We start with a nanobody, 120 residues long, set against an acyl carrier protein from Paenibacillus.

Here is the target: MDPSQQIRELIIEVTKLEQDTPFSPDLPLSELGLHSMRVVELIVKLETAFDIEISDDVTVEDFQTLQHIISLVEGILNE

And here is the starting design: QVQLQESGGGLVQAGGSLRLSCAASGSNVENNPMGWYRQAPGKQRELVAAILSRSGTVYANSVKGRFTISRDNAANTVYLQMNSLKPEDTAVYYCNVLEPTRRGDFDSYWGQGTQVTVSS

Computed backbone of the complex, before any changes:
């Protein structure tokens, strides 16, 4: 299973972009329309997809880019 | 259909504390993601804190360490404990809940908002 591919697909789903829309891992996701409540939706979908629980020390800034999210999720999965 | 009622806002001096409550009715929201958002004059509504399904929480960097979100499932209520308040925290605070839809998306429901004013 490739977490980065799954995370990319969830971002596309929540932001309502076309399937396989390319974007840089460093692009601020707010530029793709990921604002406010959509961030919470994404987090919930991530928890379900990876069967993980996001910890209390996480901030909204940990979801600014695809790379941040990959690092967060992989960090949790490798615990 | 779920309805949300915020309370606990008011005027407070900088450095003070407030506790906001968001009571849900019409549906049990025990496992629903819920959050607090705020909107200051001339600004967009921003996420302050969210409690996910069970115990997971997320905070805006500007409030982390000062604000705590918690949930009381017996009361069907979510709280925001706000400590060390600053004038920059002045805003209308809104509670939100996400309910899953049949299509795998979410419906969102909002409260009416409660004003928090922090004087210097």
């Amino acid at each position: 299973m490739d977490p980065s591919q799954q995370i990319r697909e969830l971002i596309i789903e929540v932001t309502k972009l076309e399937q396989d829309t390319p974007f840089s891992p460093d692009l601020p996701l707010s530029e793709l329309g990921l604002h406010s409540m959509r961030v919470v939706e994404l987090i919930v979908k991530l928890e379900t997809a990876f069967d993980i629980e996001i910890s209390d020390d996480v901030t909204v800034e940990d979801f600014q880019t695809l790379q941040h999210i990959i690092s967060l999720v992989e960090g949790i999965l490798n615990e | 259909q779920v309805q949300l009622q915020e309370s606990g806002g008011g005027l407070v001096q900088a450095g003070g504390s407030l506790r906001l409550s968001c009571a849900a009715s019409g549906s049990n929201v025990e496992n629903n993601p819920m959050g607090w958002y705020r909107q200051a004059p001339g600004k967009q509504r921003e996420l302050v804190a969210a409690i996910l399904s069970r115990s997971g929480t997320v905070y805006a960097n500007s409030v982390k360490g000062r604000f705590t979100i918690s949930r009381d499932n017996a009361a069907n209520t979510v709280y925001l404990q706000m400590n060390s308040l600053k004038p920059e925290d002045t805003a209308v605070y809104y509670c939100n809940v996400l309910e899953p839809t049949r299509r795998g998306d979410f419906d969102s429901y909002w409260g009416q908002g409660t004003q928090v004013t922090v004087s210097s």

Residues are numbered sequentially along each chain, not by an antibody scheme. Every structure and outcome here is computed, and none has experimental support.

The nanobody lies against a target helix, using its framework as well as its loops. Framework residues Tyr37 and Trp110 rest on the target's Met37, while Leu47 meets the target's Val40 and Val60. From CDR3, Leu98 and Phe106 cover the target's Met37, Val40, Glu41 and Val44 between them. In CDR2, Leu52 and Val58 lean on the target's Ile43, and Tyr59 forms a backbone hydrogen bond with the target's Val60.

The binder bearing threonine 57 to histidine is predicted to stick to the target better than the starting design. This CDR2 threonine hydrogen-bonds to the target's Asp56, whereas histidine only grazes the target's Ile54, Asp56 and Val58. The binder's Arg45 also loses a hydrogen bond, so the contacts don't explain the gain. This mutant becomes our working design.

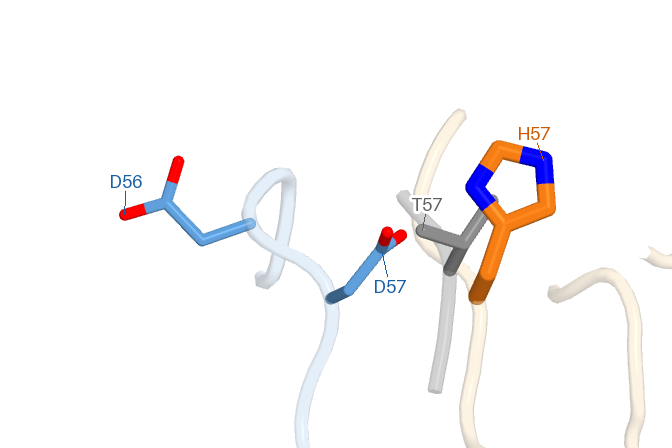
Threonine 57 to histidine beside the target's Asp56 and Asp57, with the old side chain gray, the new one orange and target residues blue. Only one of the repeated predictions is pictured each time, with dashes for its possible hydrogen bonds; the discussion ignores those that don't recur across predictions.

Once we change proline 33 to leucine, arginine 54 to tyrosine and asparagine 96 to isoleucine, the predicted interaction is badly undermined. In CDR1, Leu33 adds the target's Val40 to proline's contact with Val44. In CDR3, Ile96 settles on the target's Met37, while position 54 in CDR2 still holds no steady contact. But the binder's Leu47 and Ala50 both leave Val40, so new hydrophobic contacts come with the loss of old ones. This mutant alone cannot tell us which change is responsible.

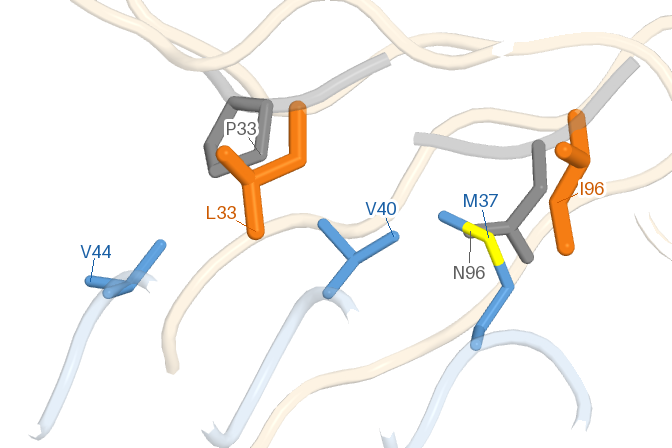
Proline 33 to leucine and asparagine 96 to isoleucine, with the target's Met37, Val40 and Val44.

Next we evaluate leucine 98 to phenylalanine, which hurts predicted binding. The CDR3 leucine spans the target's Met37, Val40 and Glu41. The ring keeps the latter two but misses Met37, and the binder's Gly104 loses its backbone hydrogen bond to the target's Lys45. Perhaps the bulkier side chain nudges the loop out of place. We keep leucine.

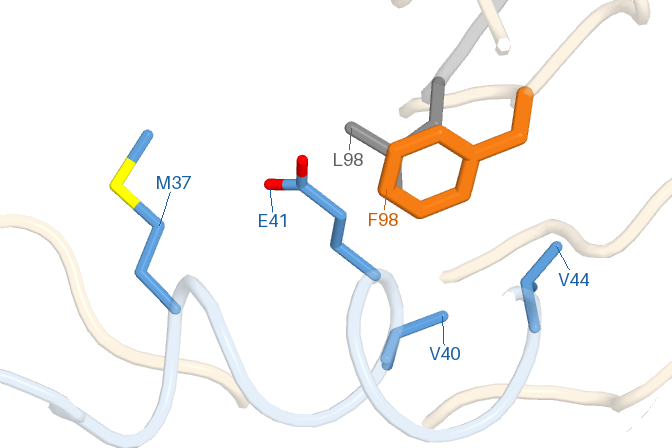
Leucine 98 to phenylalanine, with the target's Met37, Val40, Glu41 and Val44.

With proline 33 to valine, the result is expected to be about as tight a binder as the working design. Proline rests on the target's Val44, and valine just skims Val40 and Val44. Close packing here seems dispensable, but with nothing gained, proline stays.

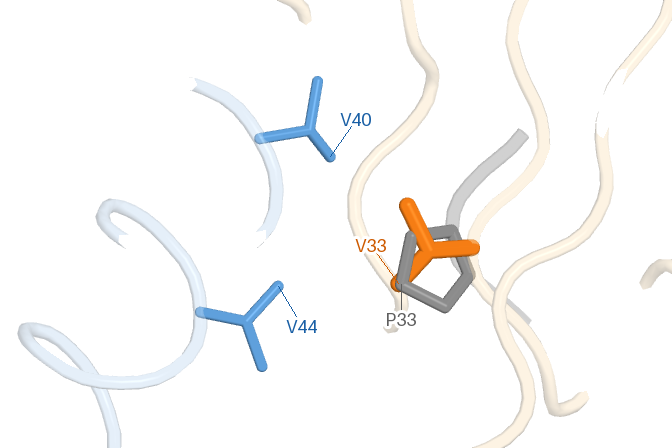
Proline 33 to valine, near the target's Val40 and Val44.

Upon changing serine 55 to glycine, the complex is predicted to form about as readily. The CDR2 serine hydrogen-bonds to the target's Glu53, and glycine makes no steady contact. That bond appears to be worth little, perhaps because water can replace it. The working design is unchanged.

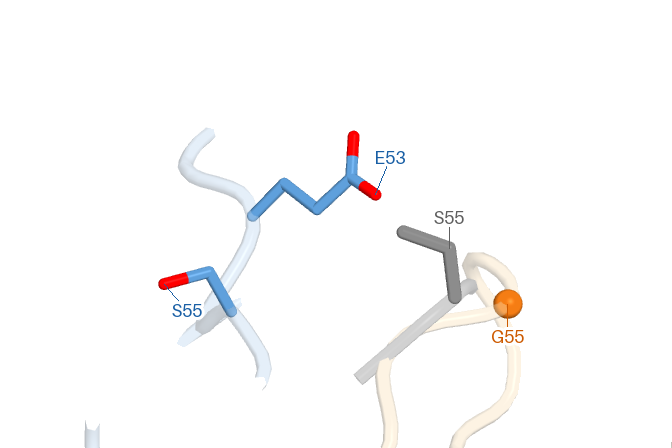
Serine 55 to glycine, near the target's Glu53 and Ser55.

The mutant carrying asparagine 96 to aspartate is modelled as holding the target less well than the working design. Asparagine brushes the target's Met37, and aspartate loses even that. The binder's Leu98 also leaves Met37, and its Val58 leaves the target's Ile43. A charge may be unwelcome beside this nonpolar patch, and we set it aside.

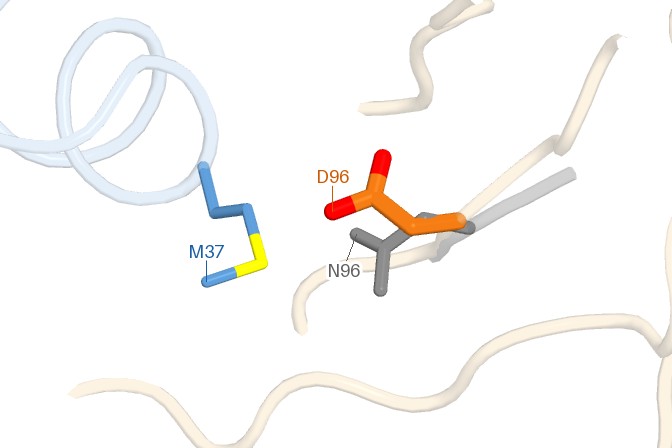
Asparagine 96 to aspartate, beside the target's Met37.

Once asparagine 96 to isoleucine is made by itself, the computed interaction is greatly weakened. Isoleucine might seem a natural partner for methionine, yet here it has no steady contact with the target's Met37. The contacts don't account for so large a drop, though this change could explain the earlier triple mutant's. With both a charged and a hydrophobic replacement faring worse, asparagine may be supporting the binder's local shape. We retain it.

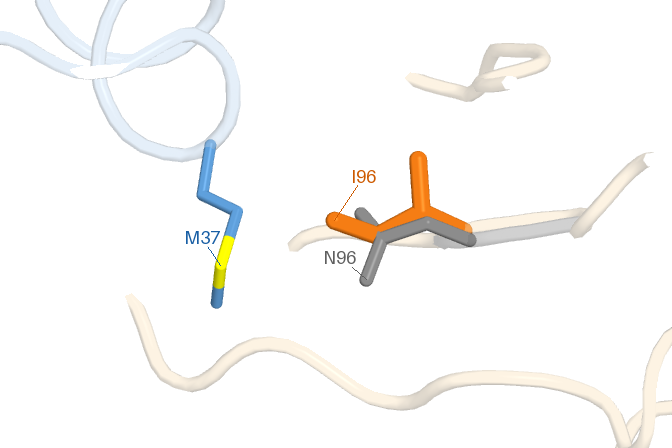
Asparagine 96 to isoleucine, beside the target's Met37.

We then test valine 58 to phenylalanine, which harms predicted binding. This CDR2 valine nestles against the target's Ile43, Thr59 and Val60. Phenylalanine keeps Ile43 but trades the others for the target's Ile54 and Val58, while the binder's Ala50 comes off the target's Val40. The site probably suits a compact side chain, so valine remains.

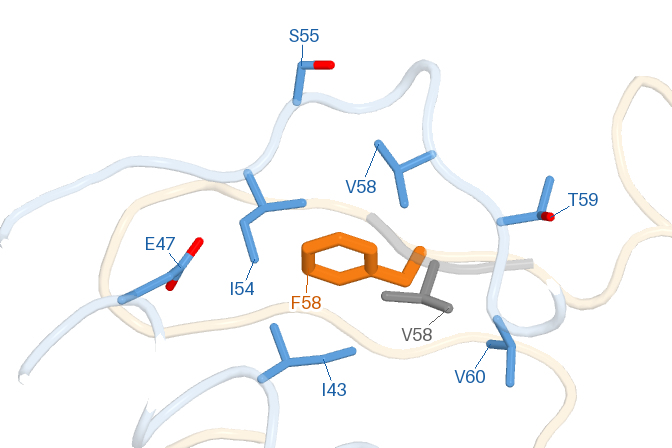
Valine 58 to phenylalanine, among the target's Ile43, Glu47, Ile54, Ser55, Val58, Thr59 and Val60.

Now consider arginine 54 to glycine, histidine 57 back to threonine and tyrosine 59 to serine, which together give a tighter predicted binder than the working design. Gly54 lightly touches the target's Glu53, where arginine had no steady partner. Thr57 now pairs its backbone with the target's Asp56 and Val58 and hydrogen-bonds to Asp57. Ser59 keeps the backbone bond to the target's Val60 and adds one to Val58. CDR2 thus runs along the target like a neighboring strand in a sheet. That plausibly explains the gain, though no single change can claim it. We carry all three forward.

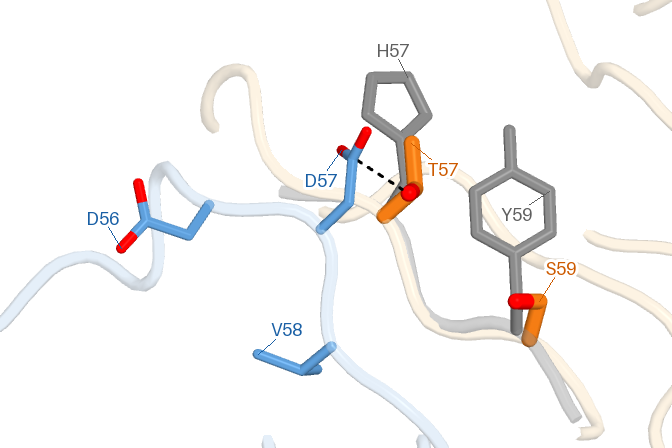
Histidine 57 to threonine and tyrosine 59 to serine, alongside the target's Asp56, Asp57 and Val58.

Upon changing glycine 54 to alanine, the modelled complex forms less readily. Alanine presses more firmly on the target's Glu53, but the binder's Gly56 loses its backbone bond to the target's Ile54, and Leu52 loses its contact there too. Glycine can adopt backbone angles that other residues resist, which may let this loop lie along the target. Glycine stays.

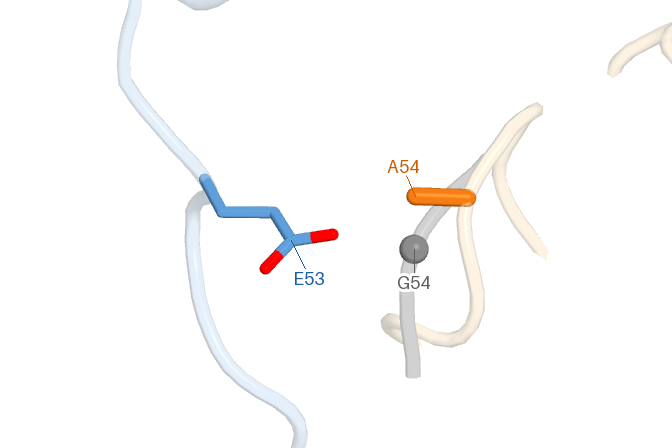
Glycine 54 to alanine, next to the target's Glu53.

The binder with serine 55 to glycine, glutamate 99 to arginine and arginine 103 to proline is predicted to grip the target better than the working design. Gly55 grazes the target's Ser55, just as serine does. In CDR3, position 99 has no steady contact either way, and Pro103 gains a faint touch on the target's Thr48. These contacts explain little. Proline might stiffen the loop, and removing a glutamate might suit this acidic target, but neither change is tested alone. This becomes the working design.

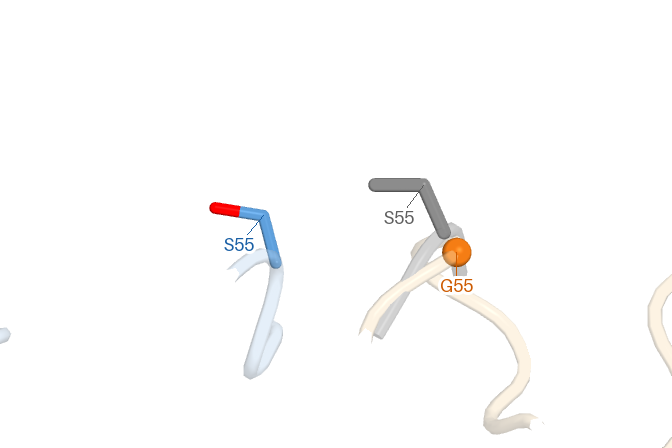
Serine 55 to glycine, beside the target's Ser55.

Once glycine 54 to isoleucine, serine 59 to arginine and glycine 104 to lysine are made, the predicted interaction suffers severely. Ile54 rests on the target's Glu53 and Ser55, Arg59 keeps its backbone pairing and adds a salt bridge to the target's Asp57, and Lys104 preserves the backbone bond to the target's Lys45. Yet the binder's Gly56 again lets go of the target's Ile54, and its Asn61 loses a hydrogen bond to the target's Glu61. The echo of alanine makes position 54 a suspect, without proving it. We keep none of these.

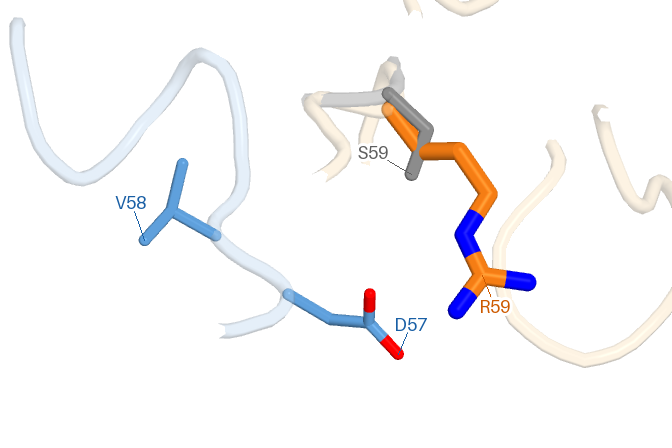
Serine 59 to arginine, with the target's Asp57 and Val58.

We evaluate phenylalanine 106 to tyrosine, which neither helps nor hurts predicted binding. Both rings sit on the target's Glu41 and Val44, and the new hydroxyl allows a hydrogen bond to Glu41. The shared ring packing seems to be what counts, and phenylalanine stays.

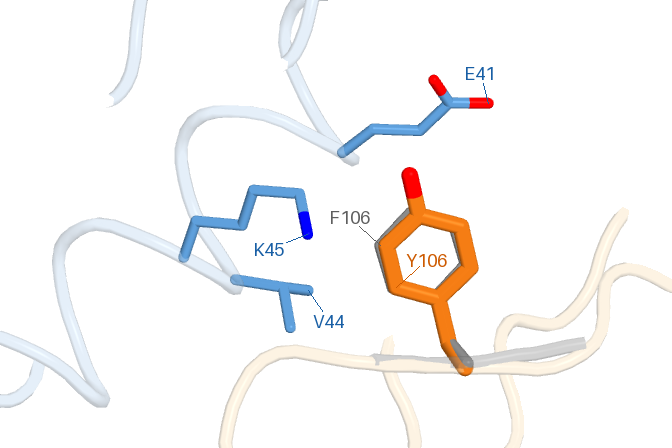
Phenylalanine 106 to tyrosine, with the target's Glu41, Val44 and Lys45.

With threonine 57 to arginine, we get a binder expected to be about as tight as the working design. Arginine loses the backbone pairing with the target's Asp56, but keeps it with Val58 and hydrogen-bonds to Asp57 through the backbone. No salt bridge appears despite the nearby aspartates, so the charge seems to add little. We stay with threonine.

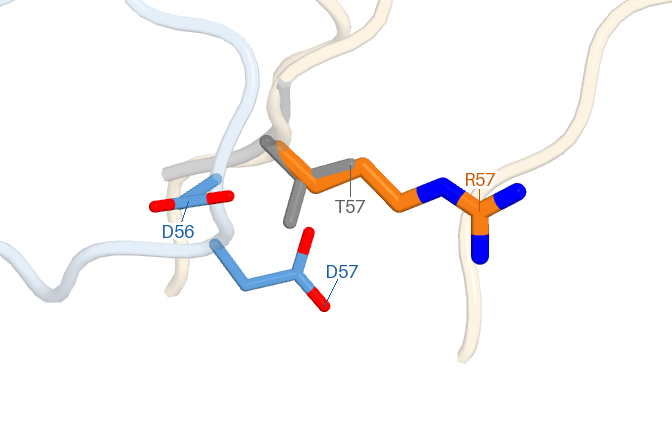
Threonine 57 to arginine, near the target's Asp56 and Asp57.

Upon changing leucine 52 to proline, valine 58 to asparagine and serine 59 to glutamine, the complex is predicted to form far less readily. The binder can no longer be placed reliably, so we can only reason from the old contacts. Leu52 covers the target's Ile43 and Ile54, Val58 also leans on Ile43, and Ser59 pairs through its backbone. Swapping those nonpolar side chains for a rigid proline and a polar amide probably disrupts CDR2's hold. The working design stands.

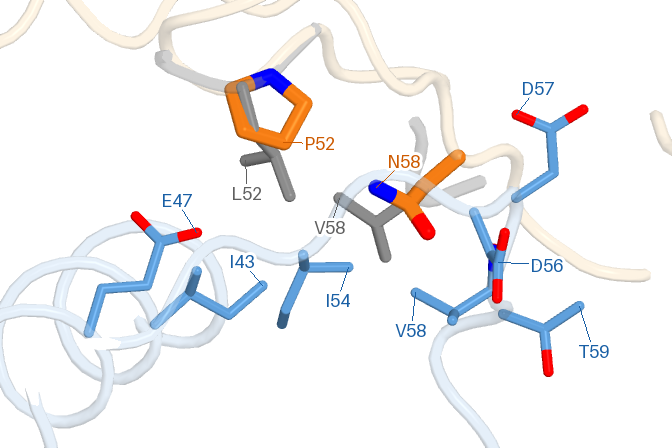
Valine 58 to asparagine and leucine 52 to proline, laid onto the earlier design's pose, with the target's Ile43, Glu47, Ile54, Asp56, Asp57, Val58 and Thr59.

The binder bearing serine 59 to phenylalanine is predicted to stick about as well as the working design. Its backbone bonds to the target's Val58 and Val60 survive intact. Such different side chains faring alike suggests that this position works mainly through its backbone. We keep serine.

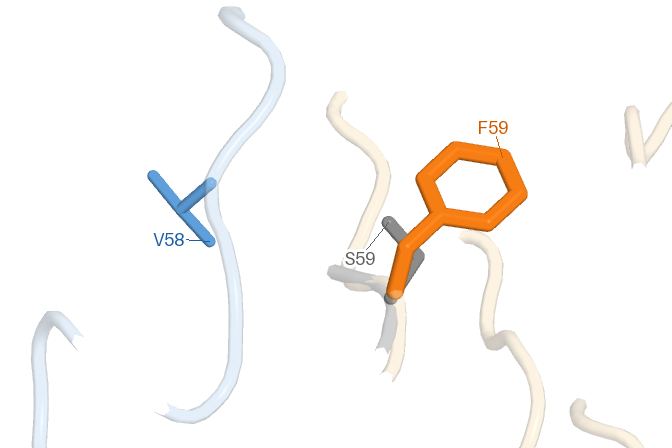
Serine 59 to phenylalanine, alongside the target's Val58.

Once we make glycine 54 to leucine, valine 58 to proline and leucine 98 to serine, the computed interaction is drastically undermined. No trustworthy pose emerges. These changes remove a flexible glycine, put proline in the pairing strand, and take away the leucine covering the target's Val40 and Glu41. Any of them could contribute, and none is kept.

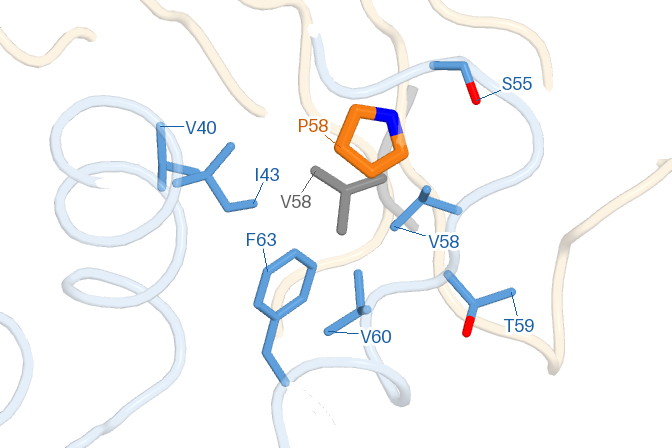
Valine 58 to proline, among the target's Val40, Ile43, Ser55, Val58, Thr59, Val60 and Phe63.

We evaluate glycine 54 to phenylalanine, leucine 98 to glutamate and glycine 104 to proline, which together hurt predicted binding greatly. Again the binder's placement is uncertain. In the old pose, Glu98 would bring negative charge against the target's Val40 and Glu41. Proline, lacking a backbone NH, might disturb Gly104's bond to the target's Lys45, and phenylalanine might constrain the CDR2 turn. We cannot separate these possibilities, and the working design stays.

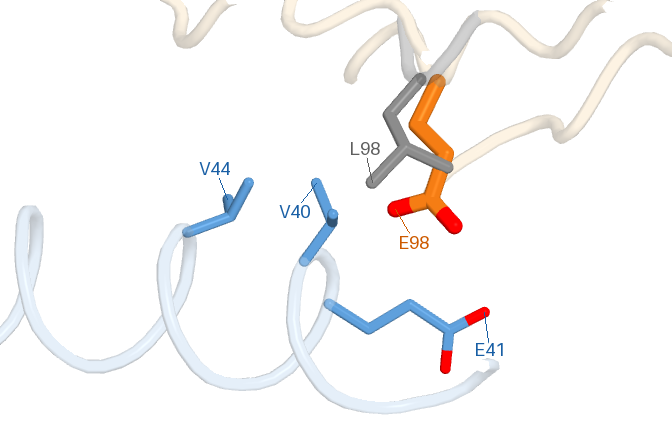
Leucine 98 to glutamate, laid onto the earlier design's pose, with the target's Val40, Glu41 and Val44.

The best design overall therefore carries Gly54, Gly55, Ser59, Arg99 and Pro103, with position 57 back at its original threonine. It is predicted to bind far better than the start, through a confidently modelled interface.

Here is its sequence: QVQLQESGGGLVQAGGSLRLSCAASGSNVENNPMGWYRQAPGKQRELVAAILSGGGTVSANSVKGRFTISRDNAANTVYLQMNSLKPEDTAVYYCNVLRPTRPGDFDSYWGQGTQVTVSS

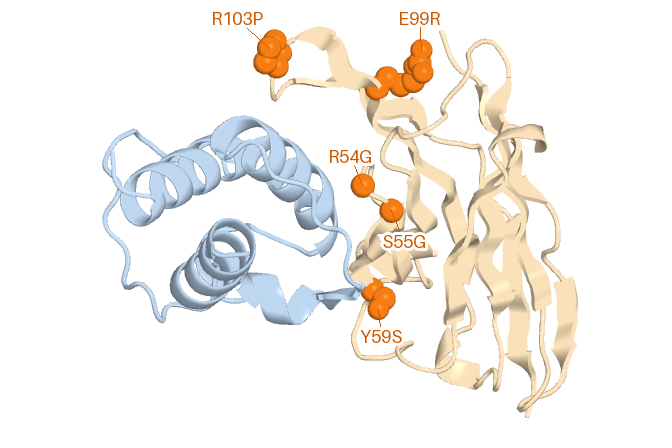
The whole final complex, with the target pale blue, the binder pale orange and side chains that differ from the start as orange spheres.

So what does this target want? The predictions favor a CDR2 whose backbone, at Gly56, Thr57 and Ser59, pairs with the target between Ile54 and Val60. They favor glycine at binder position 54, leucine at 52 over the target's Ile43 and Ile54, and a compact valine at 58. In that paired arrangement, positions 57 and 59 tolerate quite different side chains.

Along the target's helix, the favored design covers Met37 with framework Tyr37, Arg45 and Trp110, and Val40 with Leu47 and Leu98. It places an aromatic ring from position 106, phenylalanine or tyrosine, over the target's Glu41 and Val44, while Gly104 and Asp105 engage the target's Lys45.

The predictions argue against phenylalanine at binder positions 58 and 98, against replacing Asn96 with aspartate or isoleucine, and against even an alanine at 54. Prolines at 52, 58 or 104 and polar residues at 58 or 98 deserve caution, though they appear only in combinations. And an added hydrogen bond or salt bridge is no promise of better predicted binding: preserving the backbone pairing and the snug nonpolar fit appears to matter more.